The target was an actinomycete protein annotated as an activator of HSP90 ATPase, or possibly a single domain of it.

Target sequence: MNHPARVEESILVTASAESAYRAVSNVRRMGEWSPECVGVWSRSQRFEPGTRFIGWNRKRVWFWFTSCTVVRAEHARDFAFTVSTFGMPVALWGYRFEEQDSGCLVTEYWEDLRTGRSAPAAKLLGLVFTGTPPKRRTAVNQEGMRATLARFKAVMERA

The site was largely hydrophobic, combining aromatic-rich strands, nearby loops and a nonpolar helical surface. The binder was a 65-residue minibinder with two helices.

Starting sequence: NEEEKKRIIKEIIKKYKKWKKVAQADLKEAMKGNSPENLKKIDEYLEEGRKIFFEIYALVLRLLQ

Folding the sequences together gives this model.
Amino acid sequence: MNHPARVEESILVTASAESAYRAVSNVRRMGEWSPECVGVWSRSQRFEPGTRFIGWNRKRVWFWFTSCTVVRAEHARDFAFTVSTFGMPVALWGYRFEEQDSGCLVTEYWEDLRTGRSAPAAKLLGLVFTGTPPKRRTAVNQEGMRATLARFKAVMERA
Amino acid sequence: NEEEKKRIIKEIIKKYKKWKKVAQADLKEAMKGNSPENLKKIDEYLEEGRKIFFEIYALVLRLLQ
């Protein structure tokens, strides 16, 4: 059995870990830096472990949404959520924050949760709904993570 | 056989286009706010999306046989 895909990307942001965490943990702002995100909706105003939200995404002619659940909200240290589609696990997305002398090292991490007996169907469904072939999922996500972090840096440093 | 697979793929594409329209309508309602009327419409679109999703899922399973 192959290891599940997991990748990380990092960028140094000239902002405090608290400021970066507050921005990332407000998931309603995700569209400001995530290239694919077109909207976020939640019944809740606060994003704590167990809080659910919906994210809508667009890429070329594909448009889709996913159900997300916050799993970590460690102030100024880590914020993470799982992504699923109608009960089918898809991914873990997270952000780690490390205060440094010159700012904050922000790490975005992603882990593929499409494993087990349902993995072939989950991967083919991913192709249908998002247009990304399973073989390219890790590379596409890594490219997206770099773009997200670069945009996030620009947003945080603009003020 | 190949003819059946082509038929299944065409049906998946047809259902995905329908699902996409539901997802877009759902976003429009979600962005209006959380009034009781909007929440009801959001729930209706999510349920419609769920039905179509599992129709596609069943077709995908047939392709994998």

Helix 1 of the binder lay against target W56, F63 and F65, while helix 2 ran from target W41 past F86 to L124 and L125. Both helices touched target F129. All structures and changes in binding described here were computed, not measured. Each trial made one or more swaps in the binder's parent sequence, meaning the best design up to that point.

## Trial 1: W19I

The predicted effect of W19I on this binder was a large drop in affinity. Binder W19, in helix 1, had rested against target W64, F65 and F129, and the variant could not be placed reliably on the target. A short, branched isoleucine probably could not span this aromatic cluster.

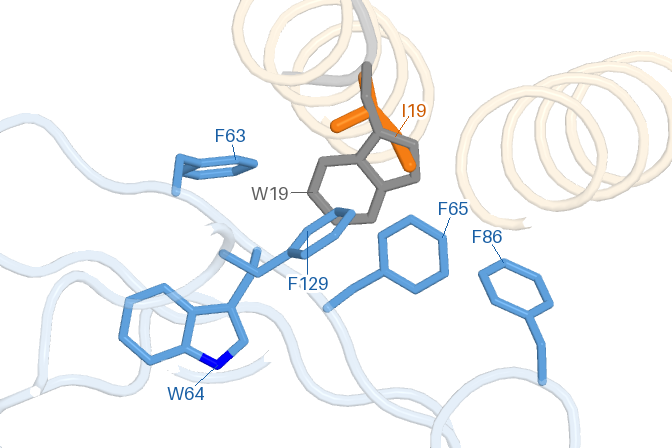
W19I overlaid on the parent pose near target W64, F65 and F129, with the old side chain gray, the new one orange and target residues blue. Each close-up shows one of several predicted models, with close polar atoms joined by dashes; the text goes by what most predictions agree on, which may be fewer bonds.

## Trial 2: I56Y

I56Y, when placed in the parent sequence, shifted modelled binding very unfavorably. Binder I56, in helix 2, had contacted target F129. No dependable complex emerged with tyrosine, whose larger ring and polar hydroxyl may have fitted this hydrophobic space poorly.

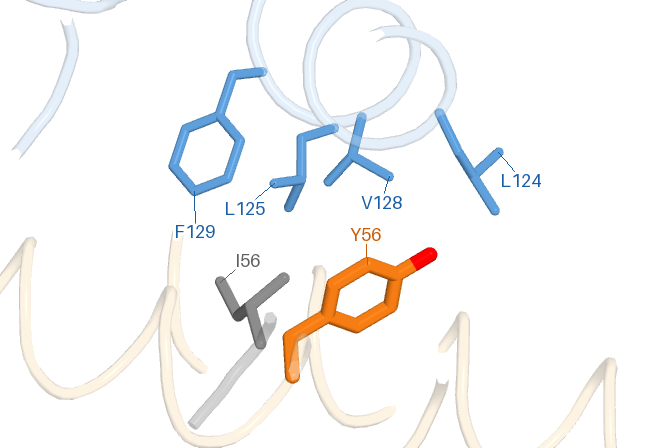
I56Y overlaid on the parent pose near target L125, V128 and F129.

## Trial 3: G49R/L61Y

G49R/L61Y was expected to weaken binding greatly. In helix 2, binder G49 had only grazed target F86, as binder L61 had target A121. The variant's placement was uncertain. Both swaps added bulk, so crowding was plausible, but neither was tested alone.

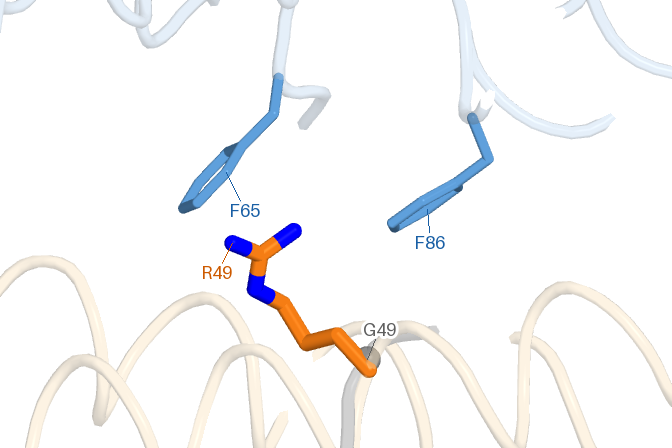
G49R beside target F65 and F86.

## Trial 4: A23S

A23S kept this binder's predicted affinity about the same. Like alanine, serine in helix 1 lay against target F63 and F65 and hydrogen-bonded through its backbone to target W56. The added hydroxyl found no new partner, and the swap was not kept.

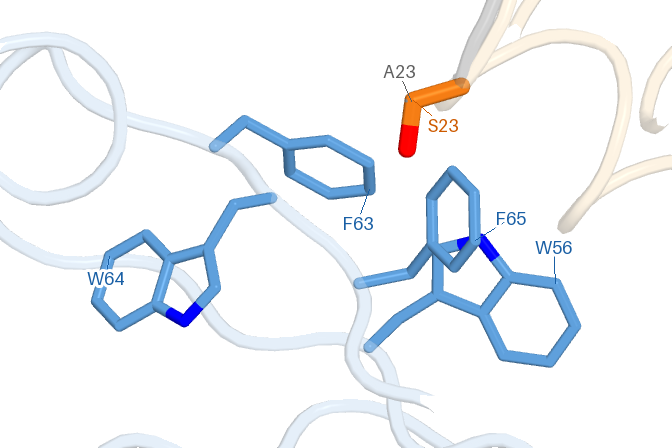
A23S among target W56, F63 and F65.

## Trial 5: V60H

Placed in the parent sequence, V60H shifted computed binding sharply for the worse. Binder V60, in helix 2, had nestled among target A121, L124 and L125. The variant had no reliable binding mode, perhaps because a larger, polar imidazole suited this aliphatic patch poorly.

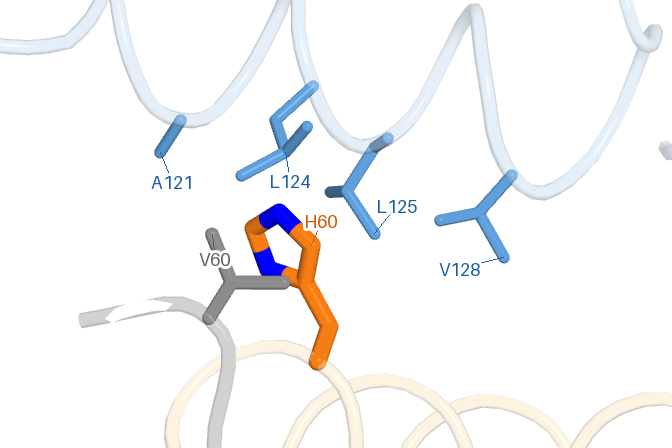
V60H facing target A121, L124 and L125.

## Trial 6: Y16L

The prediction was that Y16L weakened binding severely. Binder Y16, in helix 1, had touched target W62, V128 and F129 and hydrogen-bonded to the backbone of target F63. Leucine lacked both ring and hydroxyl, which may explain why no convincing complex was obtained.

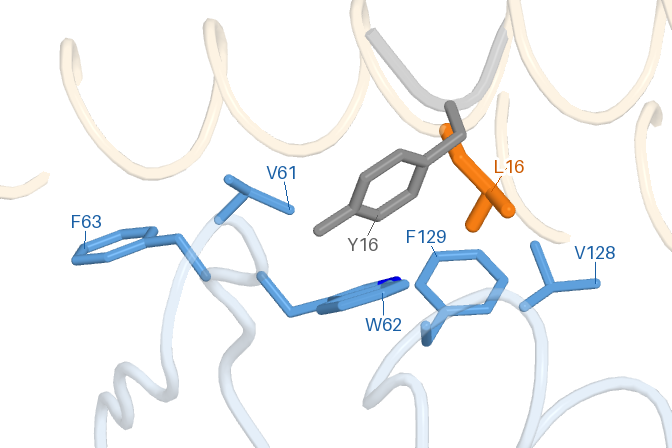
Y16L overlaid on the parent pose near target W62, F63, V128 and F129.

## Trial 7: A30L

The effect of A30L was a steep fall in modelled affinity. Binder A30, late in helix 1, had sat against target W41 and W56. The variant could not be positioned with confidence, suggesting that these rings left room for a methyl group but not for leucine.

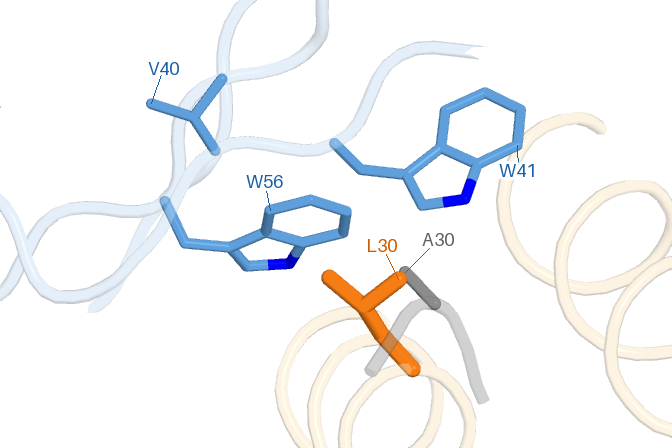
A30L beside target V40, W41 and W56.

## Trial 8: D26A/F53N

D26A/F53N, introduced into the parent sequence, shifted predicted binding unfavorably. Binder A26, in helix 1, preserved the aspartate's contact with target W56. In helix 2, binder F53 had reached target T85, F86, L125 and F129, whereas asparagine reached only F86. Binder F54 also lost target F86, although binder Y16 gained a hydrogen bond to the target F129 backbone. Loss of the ring seemed the likelier cause, but the swaps were not separated.

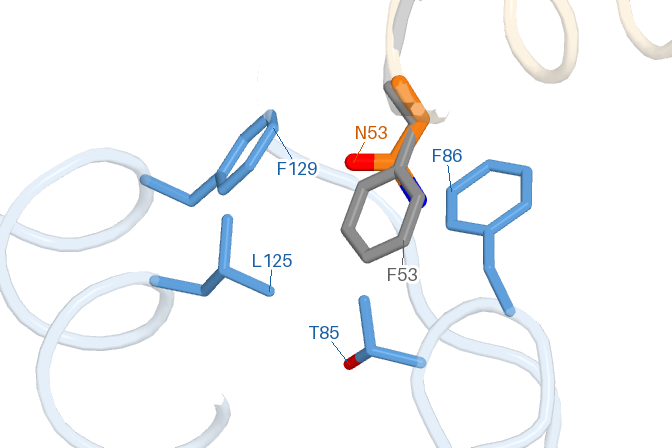
F53N among target T85, F86, L125 and F129.

## Trial 9: Y16F/Y57K

Y16F/Y57K was expected to make binding much weaker. The first swap removed the hydroxyl that presumably bonded to the target F63 backbone. The second put a charge where binder Y57, in helix 2, had covered target M88 and L125. With no trustworthy complex to inspect, either or both could have been responsible.

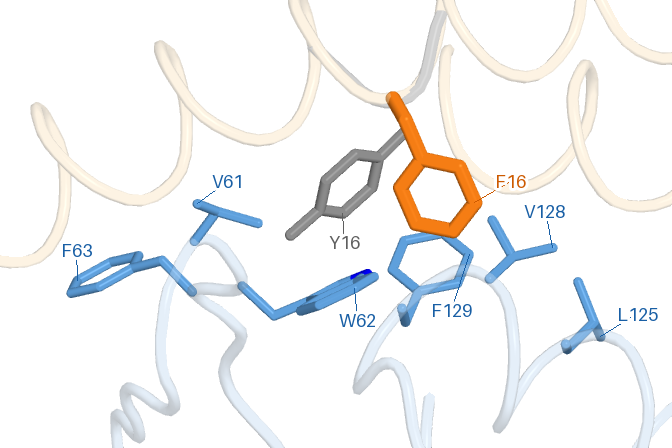
Y16F overlaid on the parent pose near target W62, F63, V128 and F129.

## Trial 10: Q24L

Q24L left this binder's computed affinity essentially unchanged. Glutamine and leucine at this helix 1 position both leaned on target F63, and binder Y16 gained a hydrogen bond to the target F129 backbone. Extra hydrophobicity apparently offered little here, and the starting design remained the parent sequence.

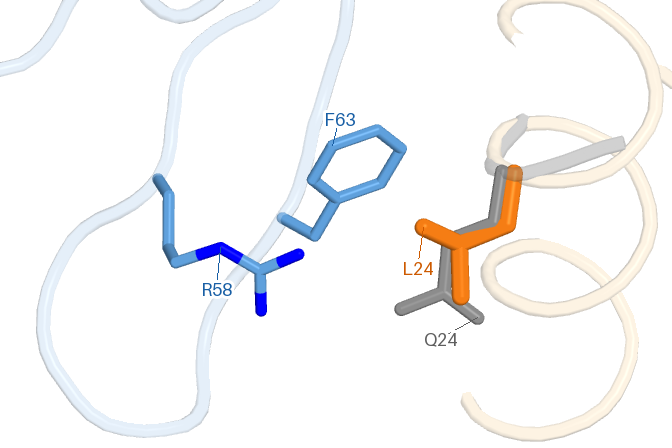
Q24L near target R58 and F63.

## Trial 11: D26H/L27H

D26H/L27H, when placed in the parent sequence, shifted predicted binding favorably. In helix 1, binder D26 had touched only target W56, whereas H26 also reached target I54 and F65. Binder H27 kept the leucine's contacts with target W56 and F63, and added packing and a hydrogen bond to the backbone at target V38.

Elsewhere, binder M31 met target W56 and binder L39 met target R43. The hydrogen bond from binder A23 to target W56 was lost, as was the salt bridge from binder D43 to target R43. Flat rings able to hydrogen-bond plausibly suited these strands, though neither swap could be credited alone. Both were carried forward.

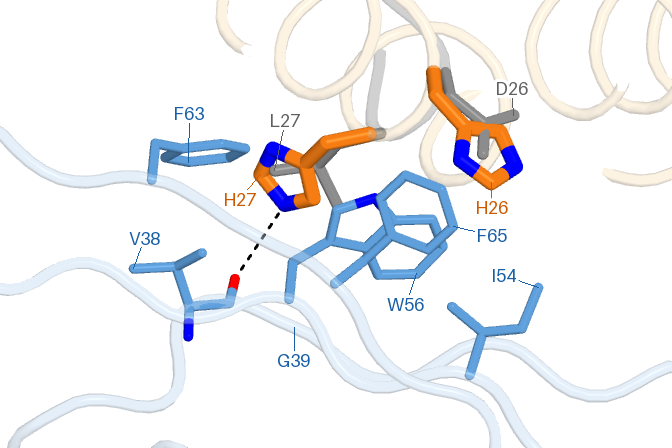
D26H/L27H against target V38, I54, W56, F63 and F65.

## Trial 12: L46H

The prediction was that L46H strengthened binding. Histidine at this helix 2 position touched target F65 and F86, as leucine had, and the salt bridge between binder D43 and target R43 returned. An imidazole may have paired better with the target's rings, but the unchanged local partners did not establish a cause. The swap joined the parent sequence.

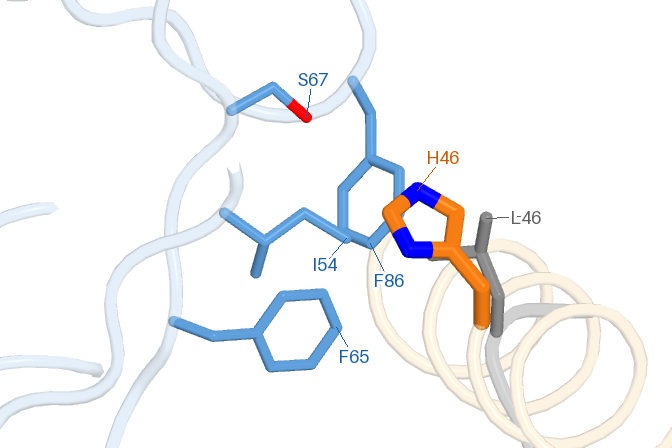
L46H near target I54, F65 and F86.

## Trial 13: Y16L/H27L

Y16L/H27L lowered this binder's modelled affinity. Binder L16 still touched target V128 and F129 but lost target W62 and the hydrogen bond to the F63 backbone. Binder L27 kept target W56 and F63 but lost its hold on V38. Binder M31 parted from target W56, while binder A23 regained its backbone bond to that residue. Each swap removed a hydrogen bond, so both may have contributed.

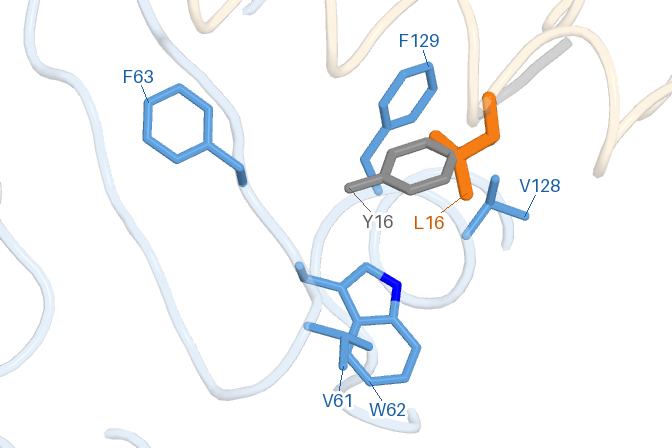
Y16L beside target W62, F63, V128 and F129.

## Trial 14: K20W/Y57F

In the parent sequence, K20W/Y57F left predicted binding roughly where it was. Binder W20, in helix 1, reproduced the lysine's contact with target F63 and its hydrogen bond to the target V61 backbone. Binder F57 kept target M88 and L125 but lost A121. Binder Y16 and W19 gained hydrogen bonds to the target backbone, and W19 reached target F86, without evident net benefit. Neither swap was kept.

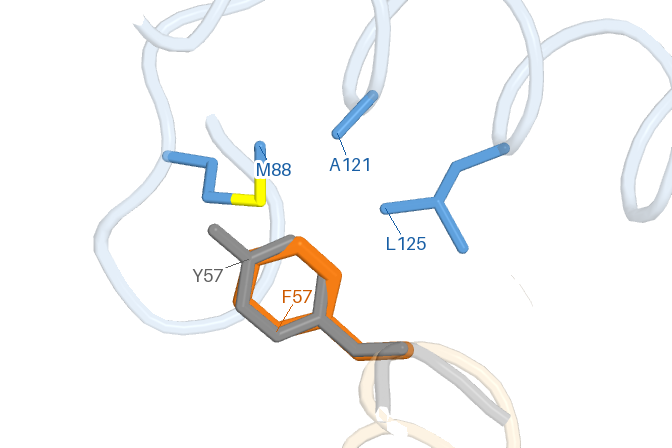
Y57F facing target M88, A121 and L125.

## Trial 15: W19Y

W19Y was expected to strengthen binding. Tyrosine preserved the tryptophan's contacts with target W64, F65 and F129 and added a hydrogen bond to the F65 backbone. Binder Y16 also gained one to the target F129 backbone. The phenol probably supplied a polar anchor while retaining aromatic packing, and the swap was carried forward.

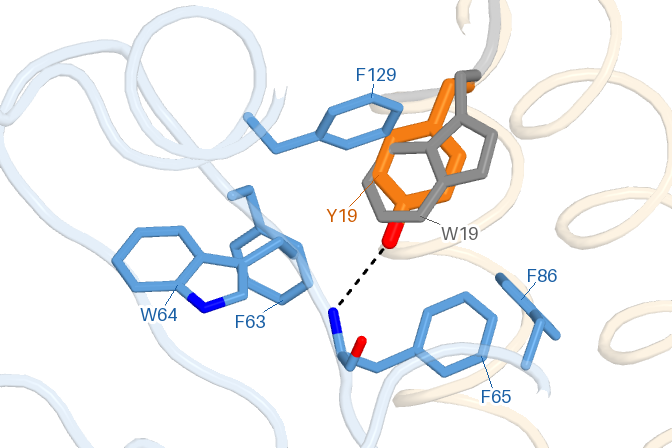
W19Y among target W64, F65 and F129.

## Trial 16: L39D

L39D had little effect on computed affinity. Binder L39, early in helix 2, had rested on target W41, whereas aspartate formed a salt bridge with target R43 instead. Binder N34 lost its hydrogen bond to target W41, and binder M31 gained contact with target G39. Gains and losses seemingly cancelled, and leucine was retained.

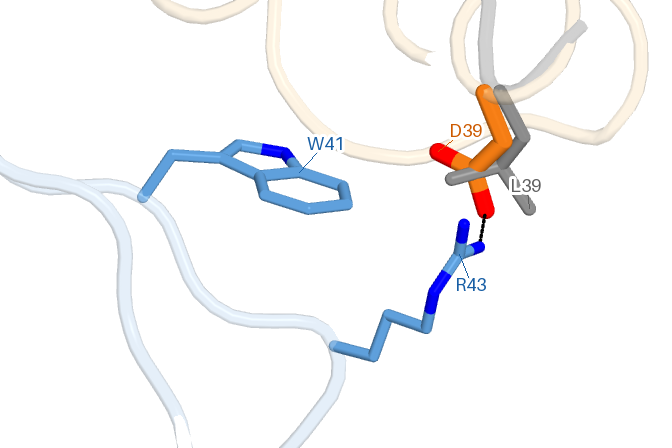
L39D near target W41 and R43.

## Trial 17: Y19I

Y19I, when placed in the parent sequence, shifted modelled binding far for the worse. Binder Y19 had engaged target W64, F65 and F129 and bonded to the F65 backbone, but the variant gave no reliable complex. Isoleucine had now fared poorly in place of both tryptophan and tyrosine, pointing to a need for an aromatic ring.

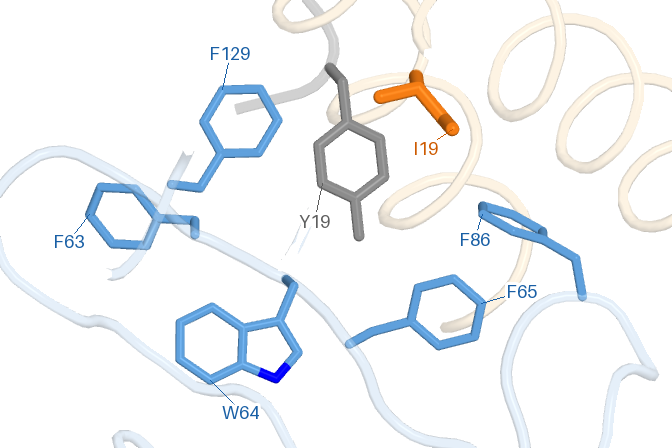
Y19I overlaid on the parent pose near target W64, F65 and F129.

## Trial 18: H46L

The prediction was that H46L weakened binding. In this parent sequence, binder H46 touched target I54, F65 and F86. Leucine lost I54, and binder Y57 lost target A121. The salt bridge from binder D43 survived the reversal, so it was unlikely to explain histidine's advantage, which perhaps lay in the fit of its ring.

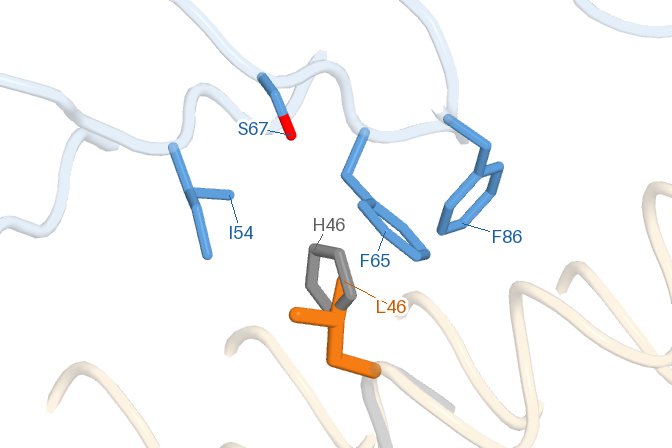
H46L beside target I54, F65 and F86.

## Final design and target preferences

The best design came from trial 15 and carried W19Y/D26H/L27H/L46H. It was predicted to bind far better than the starting design, with a confidently modelled interface.

Final sequence: NEEEKKRIIKEIIKKYKKYKKVAQAHHKEAMKGNSPENLKKIDEYHEEGRKIFFEIYALVLRLLQ

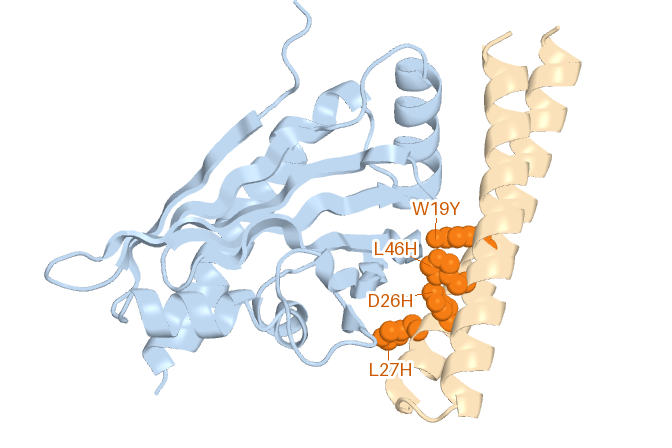
The final complex, with the target pale blue, the binder pale orange and the W19Y/D26H/L27H/L46H side chains as orange spheres.

Against the target's aromatic strands, the predictions favored rings that could also form hydrogen bonds. Binder Y16 and Y19 packed around target W62, W64, F65 and F129 while bonding to the target backbone. Histidines were favored as a pair at binder positions 26 and 27, around target W56, and individually at position 46, against target F65 and F86.

Toward the target's helical surface, the predictions favored keeping the binder hydrophobic, with aliphatic I56 and V60 and, on the evidence of paired swaps only, aromatic rings at 53 and 57. Small residues suited binder positions 23 and 30, while positions 20, 24 and 39 tolerated the swaps tried without benefit. The predictions argued against aliphatic replacements at binder positions 16 and 19, bulk at 30, and polar rings at 56 and 60. Less certainly, they also disfavored enlarging 49 and 61 or placing a charge at 57.